Side-chain edits in a nanobody directed at a Parabacteroides DUF6429 protein

The nanobody covered a patch of loops, strands and helix on its target, a DUF6429 domain-containing protein from unclassified Parabacteroides, where exposed glutamates lay alongside aromatic and aliphatic side chains. All structures and binding effects described here were predicted by computation, and none was measured in a laboratory.

Target sequence: MKTIDEVKRDLTLILLYLNSWEEQAHVPYRRSWKGYDFDDIDKLIEQEFISGKHTSKSISFYEEGIAKAKELAKEYGIEV

Starting nanobody: EVQLVESGGGLVQAGGSLRLSCVASGIKSRLLFMAWYRQPPGNERDWVATIGTRSPYYADSVKGRFTVSRDNAKNTLYLQMNSLEPEDTATYYCWDLRYEIWGQGTLVTVSS

The predicted pose of the binder on its target:
């Protein structure tokens, strides 16, 4: 069903979310450090789940990316 | 470079309405999270409202009276302020959460 590459990208988005922090306490604006495969990060940026410059050490979540990460976490049996 | 320019402030009677605008320039991707803050004279900046790609968020003091919205085609953020009170008197600032930049501010004065 899913390819290994698709699974790796799913897990990357999940890990970005699990390691994310709220930038401002009253707003669900989350950021997370990079440190994952560049091709997976670039694809997630292309899909507009996250935003980030190539020179930045961190990414910012779009709301759609947070929603997708939670959906995928549930699909993989991870409580979030 | 990314720049934010606010407009629409002015003097208004209590109970009145104003609509503020914030035009963003130099942005190549879609807007992420953008916010309105306000700074009453002699006080700290207080959060007013934030809008993401889907949902708005409001401070309790403005819920039901203020509406934040955006027009992505114009890269413009709006704040519709209704039922204004003298306590709403402040300089209102636009803030881009991703780029961490402020606009110059626009003054709103609500007279009793």
């Amino acid at each position: 069903m899913k390819t290994i590459d698709e699974v790796k990208r799913d897990l990357t988005l999940i890990l970005l979310y699990l390691n994310s922090w709220e930038e401002q306490a009253h707003v669900p604006y989350r950021r997370s450090w990079k440190g994952y495969d560049f091709d997976d990060i670039d694809k997630l940026i292309e899909q507009e789940f996250i935003s980030g410059k190539h020179t930045s050490k961190s990414i910012s979540f779009y709301e759609e990316g947070i929603a997708k990460a939670k959906e995928l976490a549930k699909e993989y049996g991870i409580e979030v | 470079e990314v720049q934010l320019v606010e407009s629409g402030g002015g003097l208004v009677q209590a109970g009145g309405s104003l609509r503020l605008s914030c035009v963003a320039s130099g942005i190549k991707s879609r807007l992420l999270f953008m916010a309105w803050y306000r700074q009453p004279p002699g006080n700290e900046r207080d959060w007013v409202a934030t809008i993401g790609t889907r949902s708005p968020y409001y401070a309790d003091s403005v819920k039901g009276r203020f509406t934040v919205s955006r027009d992505n085609a114009k890269n413009t953020l709006y704040l519709q302020m209704n039922s204004l009170e003298p306590e709403d008197t402040a300089t209102y600032y636009c803030w881009d959460l991703r780029y961490e930049i402020w606009g110059q501010g626009t003054l709103v004065t609500v007279s009793s």

Residues were numbered sequentially along each chain, not by an antibody scheme. Each mutant was made from, and compared with, the best design so far, called the incumbent.

The first mutant changed binder tyrosine 99 to tryptophan in CDR3, the third antigen-binding loop, where the tyrosine had no steady contact with the target. The edit had no appreciable effect on predicted binding and was not kept. The larger ring rested against target Lys53, but binder framework residue Tyr37 lost its hydrogen bond to target Gln24, so gain and loss may have cancelled.

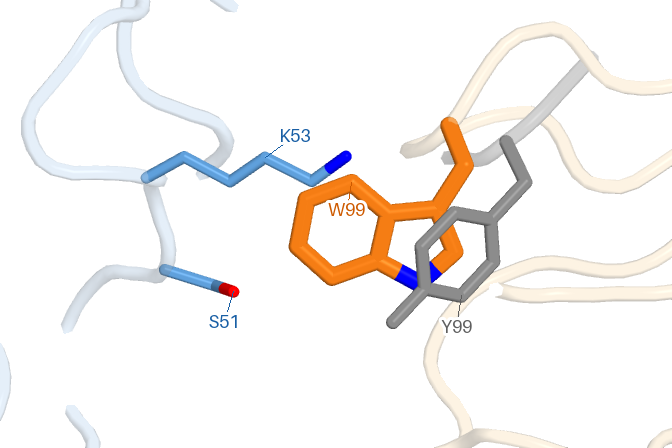
Tyrosine 99 to tryptophan, with the old side chain in gray, the new one in orange, and target Ser51 and Lys53 in blue. Dashes in these pictures mark polar contacts in a single prediction; only those that persist from model to model count as bonds in the text.

The same unengaged binder residue was next edited from tyrosine 99 to asparagine. In the model this appeared to leave binding unaltered, and the starting design stayed. Asparagine only grazed target Lys53, suggesting that this side chain mattered little in the starting pose.

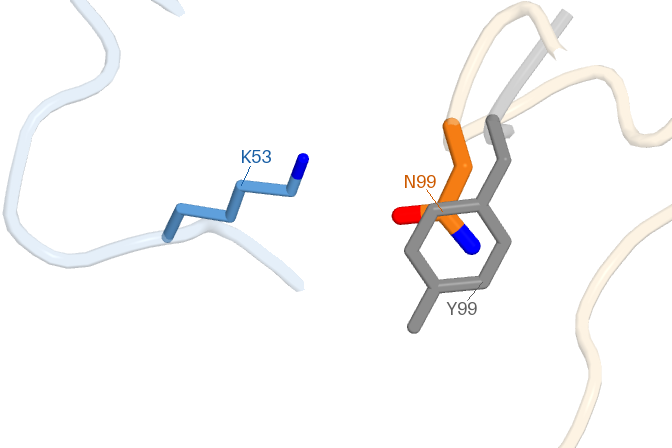
Tyrosine 99 to asparagine, shown with target Lys53.

Binder arginine 98 to phenylalanine replaced a CDR3 residue that hydrogen-bonded to target Ser51 and Tyr62. The predicted change in binding was negligible, and the edit was dropped. The ring lay against target Lys53 and Ser60, while binder Leu32 and Tyr99 gained packing with target Ser51 and Lys53, respectively. The added packing plausibly made up for the lost hydrogen bonds.

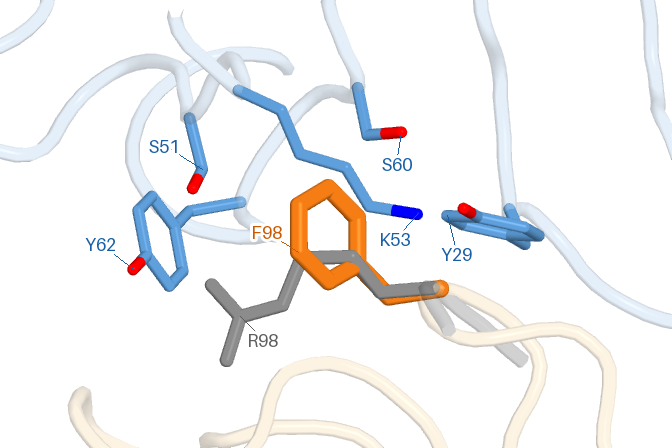
Arginine 98 to phenylalanine, among target Tyr29, Ser51, Lys53, Ser60 and Tyr62.

In CDR2, binder serine 55 to asparagine lengthened a residue that just reached target Glu63. Grafting this edit onto the incumbent left its computed grip on the target unchanged, so serine remained. Asparagine formed a hydrogen bond to that glutamate, but such a bond may do little more than replace those both partners made with water.

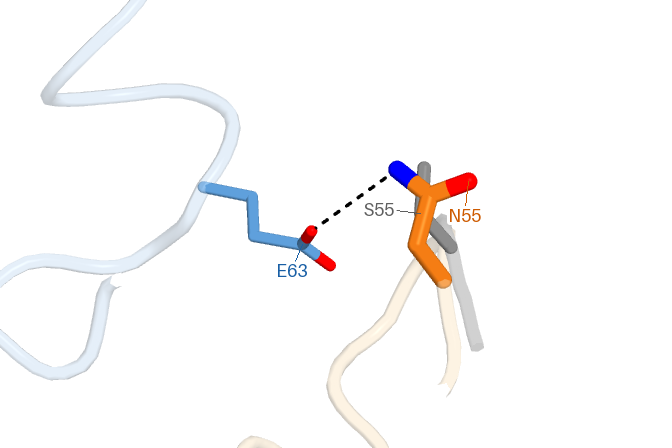
Serine 55 to asparagine, beside target Glu63.

Binder phenylalanine 33 to valine shrank a CDR1 residue that lay against target Val27, Pro28, Tyr29 and Glu63. The edit greatly improved predicted binding, and this mutant became the incumbent. The nanobody shifted, placing the valine against target Tyr62. Binder Leu32 now packed against target Glu48 and binder Trp95 against target Tyr29, while binder Arg54 formed a salt bridge with target Glu64. In exchange, binder Arg30 let go of target Tyr62 and Glu64, and binder Tyr37 of target Gln24. The bulky ring had probably held the nanobody away from a better overall fit, despite its own broad contact.

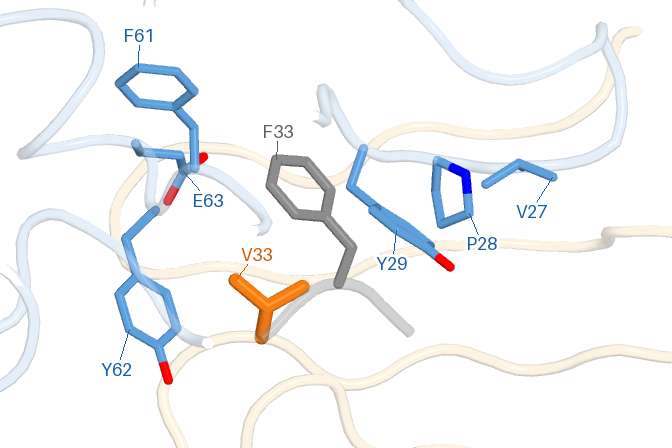
Phenylalanine 33 to valine, with target Val27, Pro28, Tyr29, Tyr62 and Glu63.

The next mutant combined binder threonine 50 to aspartate in CDR2 with glutamate 100 to aspartate in CDR3. The old residues lightly contacted target Pro28 and Arg31, respectively. Together the edits appeared to impair modelled binding severely, and both were discarded. No reliable pose emerged. A charge near the nonpolar proline or a shorter reach toward the arginine could have been responsible, but the two effects could not be separated.

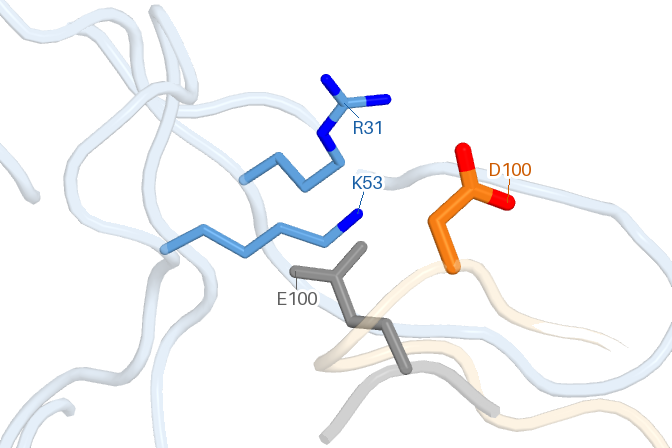
Glutamate 100 to aspartate, shown with target Arg31 and Lys53.

Binder serine 29 to glycine removed a CDR1 side chain that had no lasting contact with the target. The predicted change was a decrease in binding, and serine was retained. Glycine was equally unengaged, while binder Thr53 and Tyr57 gained hydrogen bonds to target Glu64 and Glu63, respectively. The contacts did not explain the decline.

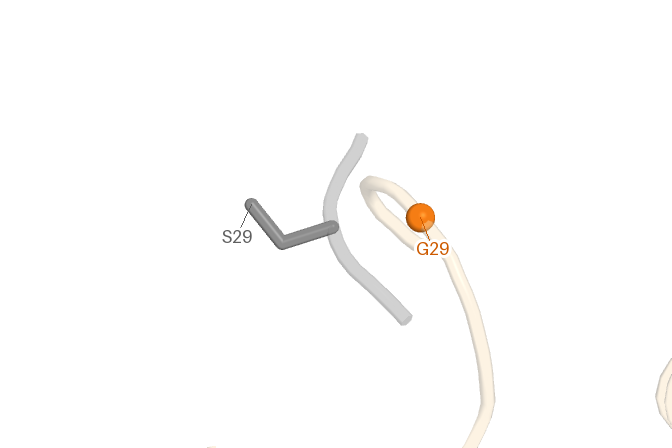
Serine 29 to glycine, with no target residue near enough to be drawn.

Binder threonine 53 to arginine in CDR2 was paired with arginine 98 to lysine in CDR3. The threonine hydrogen-bonded to target Glu63 through both backbone and side chain, and in the shifted pose binder Arg98 formed a salt bridge with target Glu48. Adding the pair loosened the incumbent's predicted grip, and neither edit was kept. The new arginine paired with target Glu64, while binder Arg54 lost its own salt bridge there and its backbone bond to target Glu63. The lysine only skimmed target Glu48, Ser51 and Tyr62. Either competition between neighbouring arginines or the lost CDR3 salt bridge may have contributed.

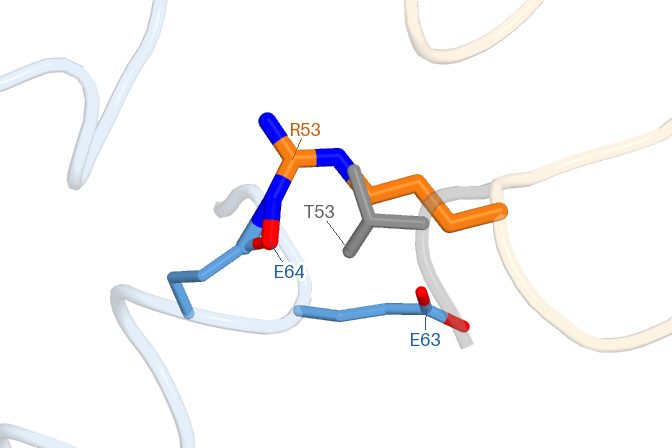
Threonine 53 to arginine, beside target Glu63 and Glu64.

Binder serine 55 to alanine took the hydroxyl from the CDR2 residue that brushed target Glu63. This had essentially no effect on computed binding, and the incumbent stood. Alanine made no steady contact, which suggested that the hydroxyl had contributed little.

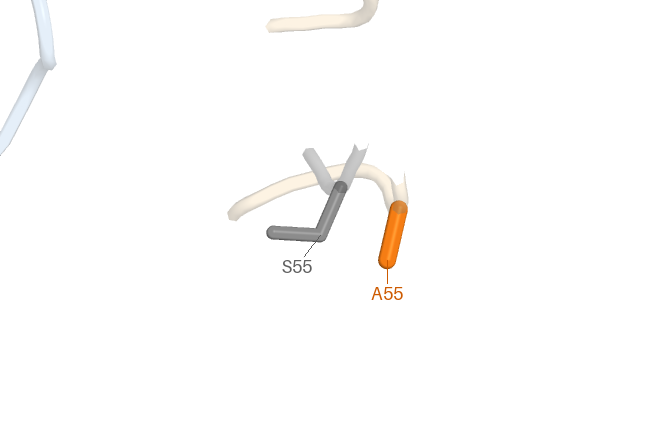
Serine 55 to alanine, with no target residue within drawing range.

Binder arginine 98 to lysine was then made alone, keeping a positive charge on the residue that paired with target Glu48. It appeared to impair predicted binding and was not adopted. Lysine again made only marginal contact with target Glu48, Ser51 and Tyr62. Binder Thr53 gained a hydrogen bond and packing with target Glu64, but binder Arg54 lost its salt bridge there and its packing against target Glu63. That bridge could therefore break without a competing arginine. Charge alone seemed insufficient at position 98, perhaps because lysine lacks arginine's reach and flat end group.

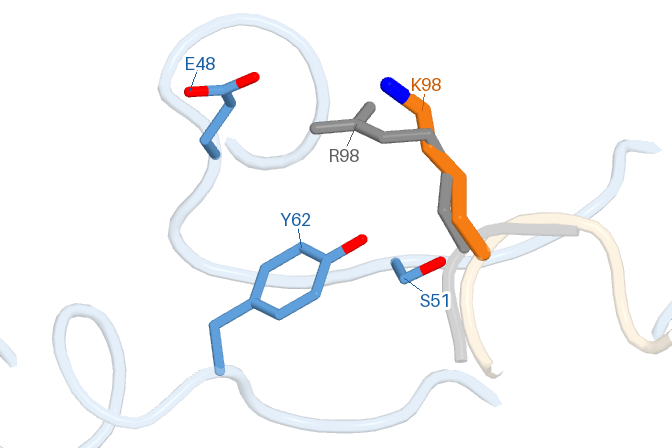
Arginine 98 to lysine, with target Glu48, Ser51 and Tyr62.

Binder glycine 52 to lysine put a positive side chain at a CDR2 position in faint contact with target Glu63. The computed change was a large decrease in binding, so glycine stayed. The mutant could not be placed on the target with confidence. Although the charges were complementary, there may have been no room for a long side chain, or the loop may have needed glycine's backbone freedom.

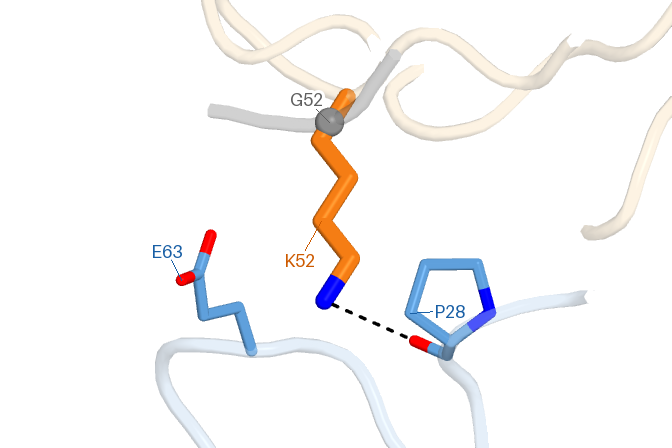
Glycine 52 to lysine, shown with target Pro28 and Glu63.

Another mutant joined binder valine 33 to leucine in CDR1 with serine 55 to glycine in CDR2. The valine rested on target Tyr62, and the serine grazed target Glu63. The two edits tightened the modelled grip, and both passed into a new incumbent. Leucine kept the contact with target Tyr62, and the glycine backbone hydrogen-bonded to target Glu63. Binder Thr53 and Tyr57 gained hydrogen bonds to target Glu64 and Glu63, respectively. Glycine may have let CDR2 settle around these glutamates, or leucine may have filled its space better, but neither edit was tested alone.

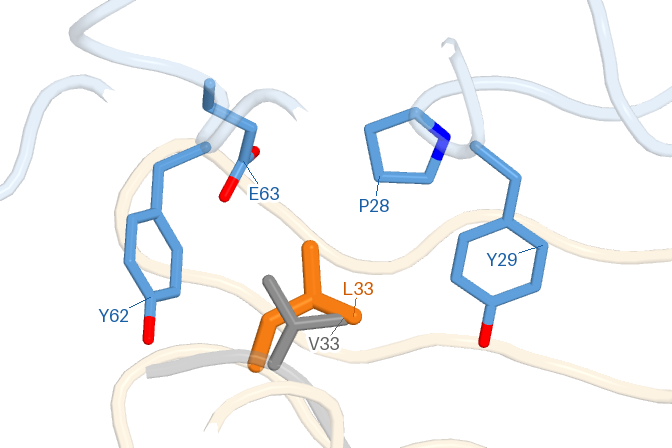
Valine 33 to leucine, among target Pro28, Tyr29, Tyr62 and Glu63.

Binder arginine 30 to isoleucine replaced a CDR1 residue that formed a salt bridge with target Glu48. The edit improved predicted binding and was carried forward. Isoleucine had no stable contact with the target, so the contacts offered no direct explanation. An exposed salt bridge can be worth little once the costs of shedding water and immobilising a long side chain are paid, and that may have applied here.

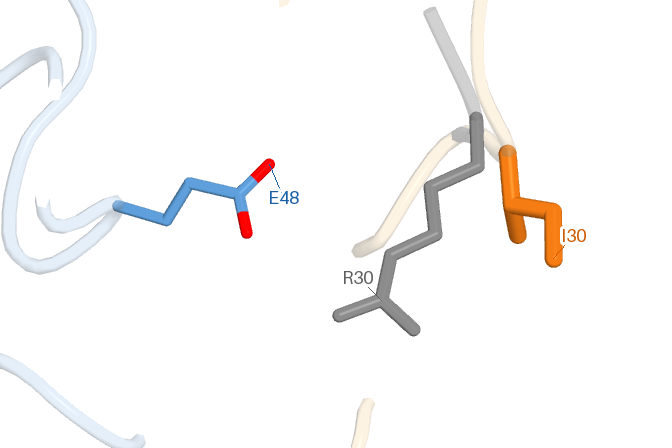
Arginine 30 to isoleucine, shown with target Glu48.

Binder tyrosine 99 to serine altered a CDR3 residue whose backbone by now hydrogen-bonded to target Lys53. In the model it appeared to impair binding, and tyrosine was retained. The backbone bond survived, but binder Arg54 no longer packed against target Glu64, and binder Gly55 lost its bond to target Glu63. Since asparagine had been tolerated in the starting pose, any steadying role of the ring probably arose only in the later arrangement.

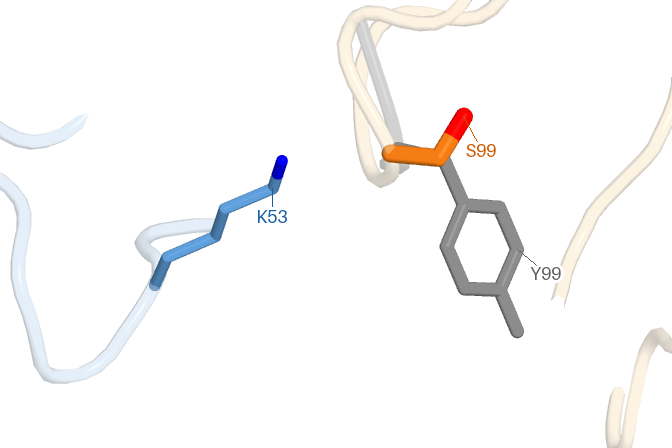
Tyrosine 99 to serine, beside target Lys53.

Binder glycine 52 to histidine in CDR2 came together with tyrosine 99 to glutamate in CDR3. The glycine lay at the edge of contact with target Glu63, and the tyrosine backbone bonded to target Lys53. The predicted change was a steep fall in binding, and the incumbent remained. No dependable pose was obtained. The result resembled that of lysine at position 52, consistent with crowding there, although the glutamate could also have contributed.

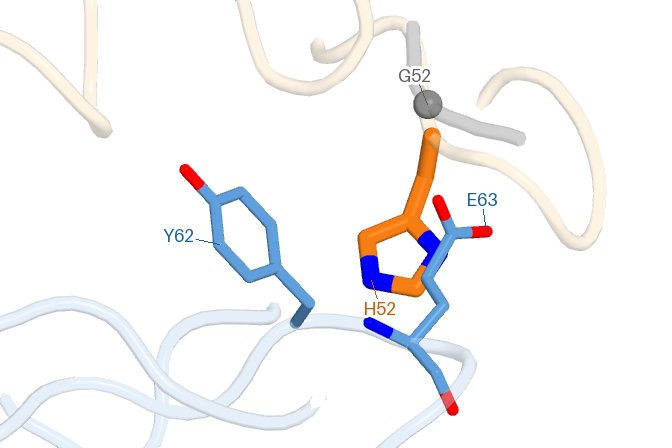
Glycine 52 to histidine, overlaid on the earlier design's pose, with target Tyr62 and Glu63.

Binder leucine 33 to glutamine made polar a CDR1 side chain that leaned on target Tyr62. It left the incumbent's expected grip about the same and was not taken up. Glutamine preserved that packing and hydrogen-bonded to the backbone of target Pro28, while binder Gly55 lost its bond to target Glu63. Size and shape seemed to matter more here than polarity.

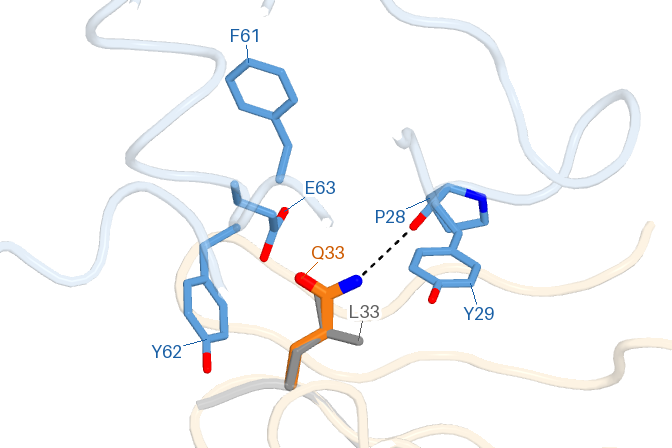
Leucine 33 to glutamine, with target Pro28, Tyr29, Phe61, Tyr62 and Glu63.

Binder leucine 97 to aspartate changed a CDR3 residue seated against target Tyr29, Ser60 and Tyr62. The edit greatly weakened predicted binding and was rejected. The model gave no trustworthy pose from which to read new contacts. Leucine probably suited the aromatic surface, whereas the shorter aspartate would have sacrificed packing and been costly to remove from water.

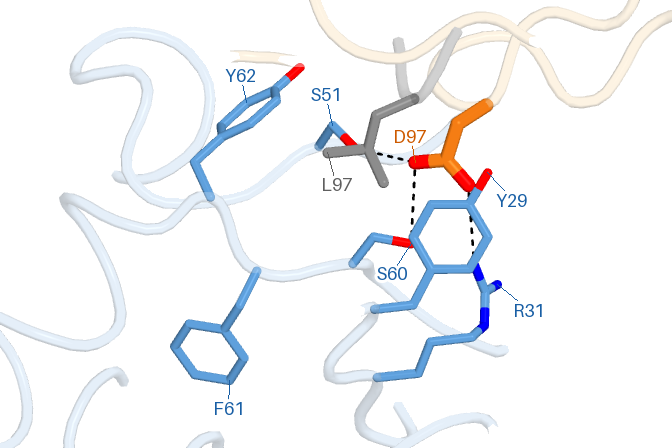
Leucine 97 to aspartate, among target Tyr29, Arg31, Ser60 and Tyr62.

Two CDR1 edits were then revisited together, binder serine 29 to glycine and leucine 33 to glutamine. The serine had no steady partner, and the leucine contacted target Tyr62. The pair appeared to have no effect on computed binding, and neither was kept. The contact changes matched those of glutamine alone, with glycine still away from the target. The earlier penalty for that glycine thus seemed to depend on the surrounding sequence.

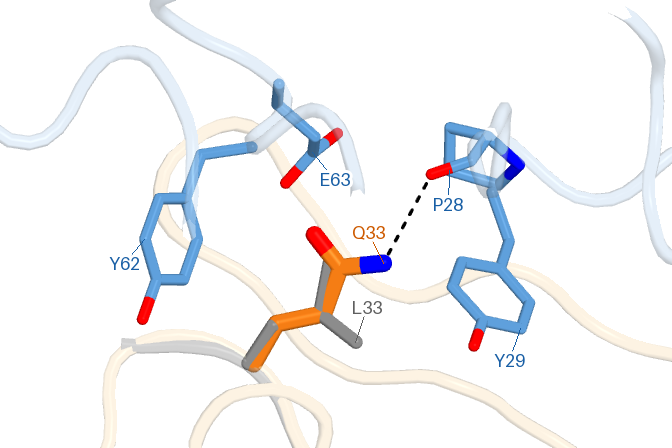
Leucine 33 to glutamine in the double mutant, with target Pro28, Tyr29, Tyr62 and Glu63.

Binder arginine 98 to threonine shortened a CDR3 residue that now only brushed target Ser51 and Tyr62. Grafting it onto the incumbent sharply loosened the predicted grip, so arginine stayed. Threonine hydrogen-bonded to target Tyr62, but binder Leu33 lost its packing against that ring. Binder Arg54 also lost its packing against target Glu64, and binder Gly55 its bond to target Glu63. The short, branched side chain may have disturbed the seating of the other loops.

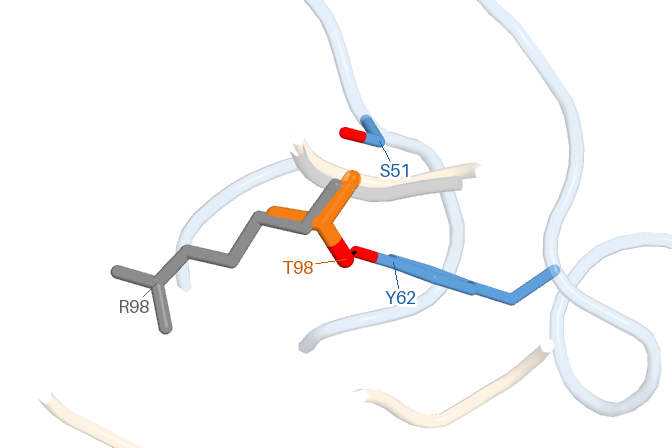
Arginine 98 to threonine, beside target Ser51 and Tyr62.

The best design overall differed from the start by arginine 30 to isoleucine, phenylalanine 33 to leucine (by way of valine) and serine 55 to glycine. It was predicted to bind far better than the starting nanobody, and its interface was modelled with confidence.

Final nanobody: EVQLVESGGGLVQAGGSLRLSCVASGIKSILLLMAWYRQPPGNERDWVATIGTRGPYYADSVKGRFTVSRDNAKNTLYLQMNSLEPEDTATYYCWDLRYEIWGQGTLVTVSS

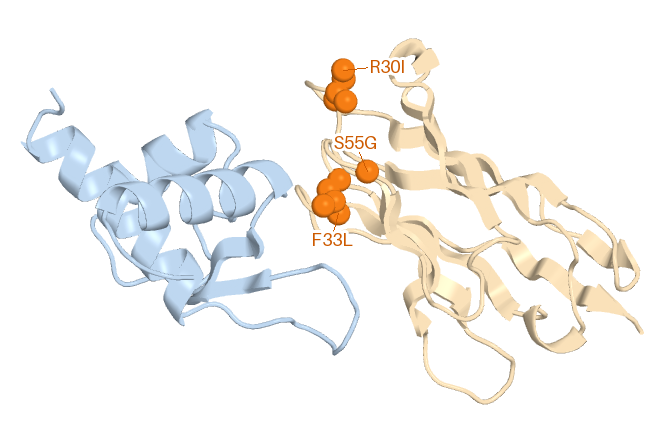
The whole final complex, with the target in pale blue, the binder in pale orange and the side chains that differ from the start as orange spheres.

The predictions favored a binder that met the target's helical Glu63 and Glu64 with a polar CDR2. Binder residues 53 to 55 offered backbone hydrogen bonds, Thr53 and Tyr57 offered hydroxyls, and Arg54 supplied a salt bridge. The neighbouring target loops suited nonpolar and aromatic side chains: binder Leu32, Leu33 and Leu97 gathered around target Tyr62, binder Trp95 and Leu97 covered target Tyr29, and binder Trp47 lay on target Val27 and Pro28. The backbone of binder Tyr99 held target Lys53, and binder Glu100 paired with target Arg31. Several of these binder residues were never edited, so their importance was inferred from contacts alone.

Among the edited binder positions, the predictions favored a side chain smaller than phenylalanine at 33, isoleucine over arginine at 30, glycine at 52 and leucine at 97. Position 55 tolerated several small residues, and the later designs fared best with Arg98 and Tyr99 intact. The predictions argued against bulk at 52, a negative charge at 97, lysine or threonine at 98, serine at 99, and aspartates placed together at 50 and 100. In these models, an added hydrogen bond or salt bridge was a poorer guide than how well the three loops sat on the target together.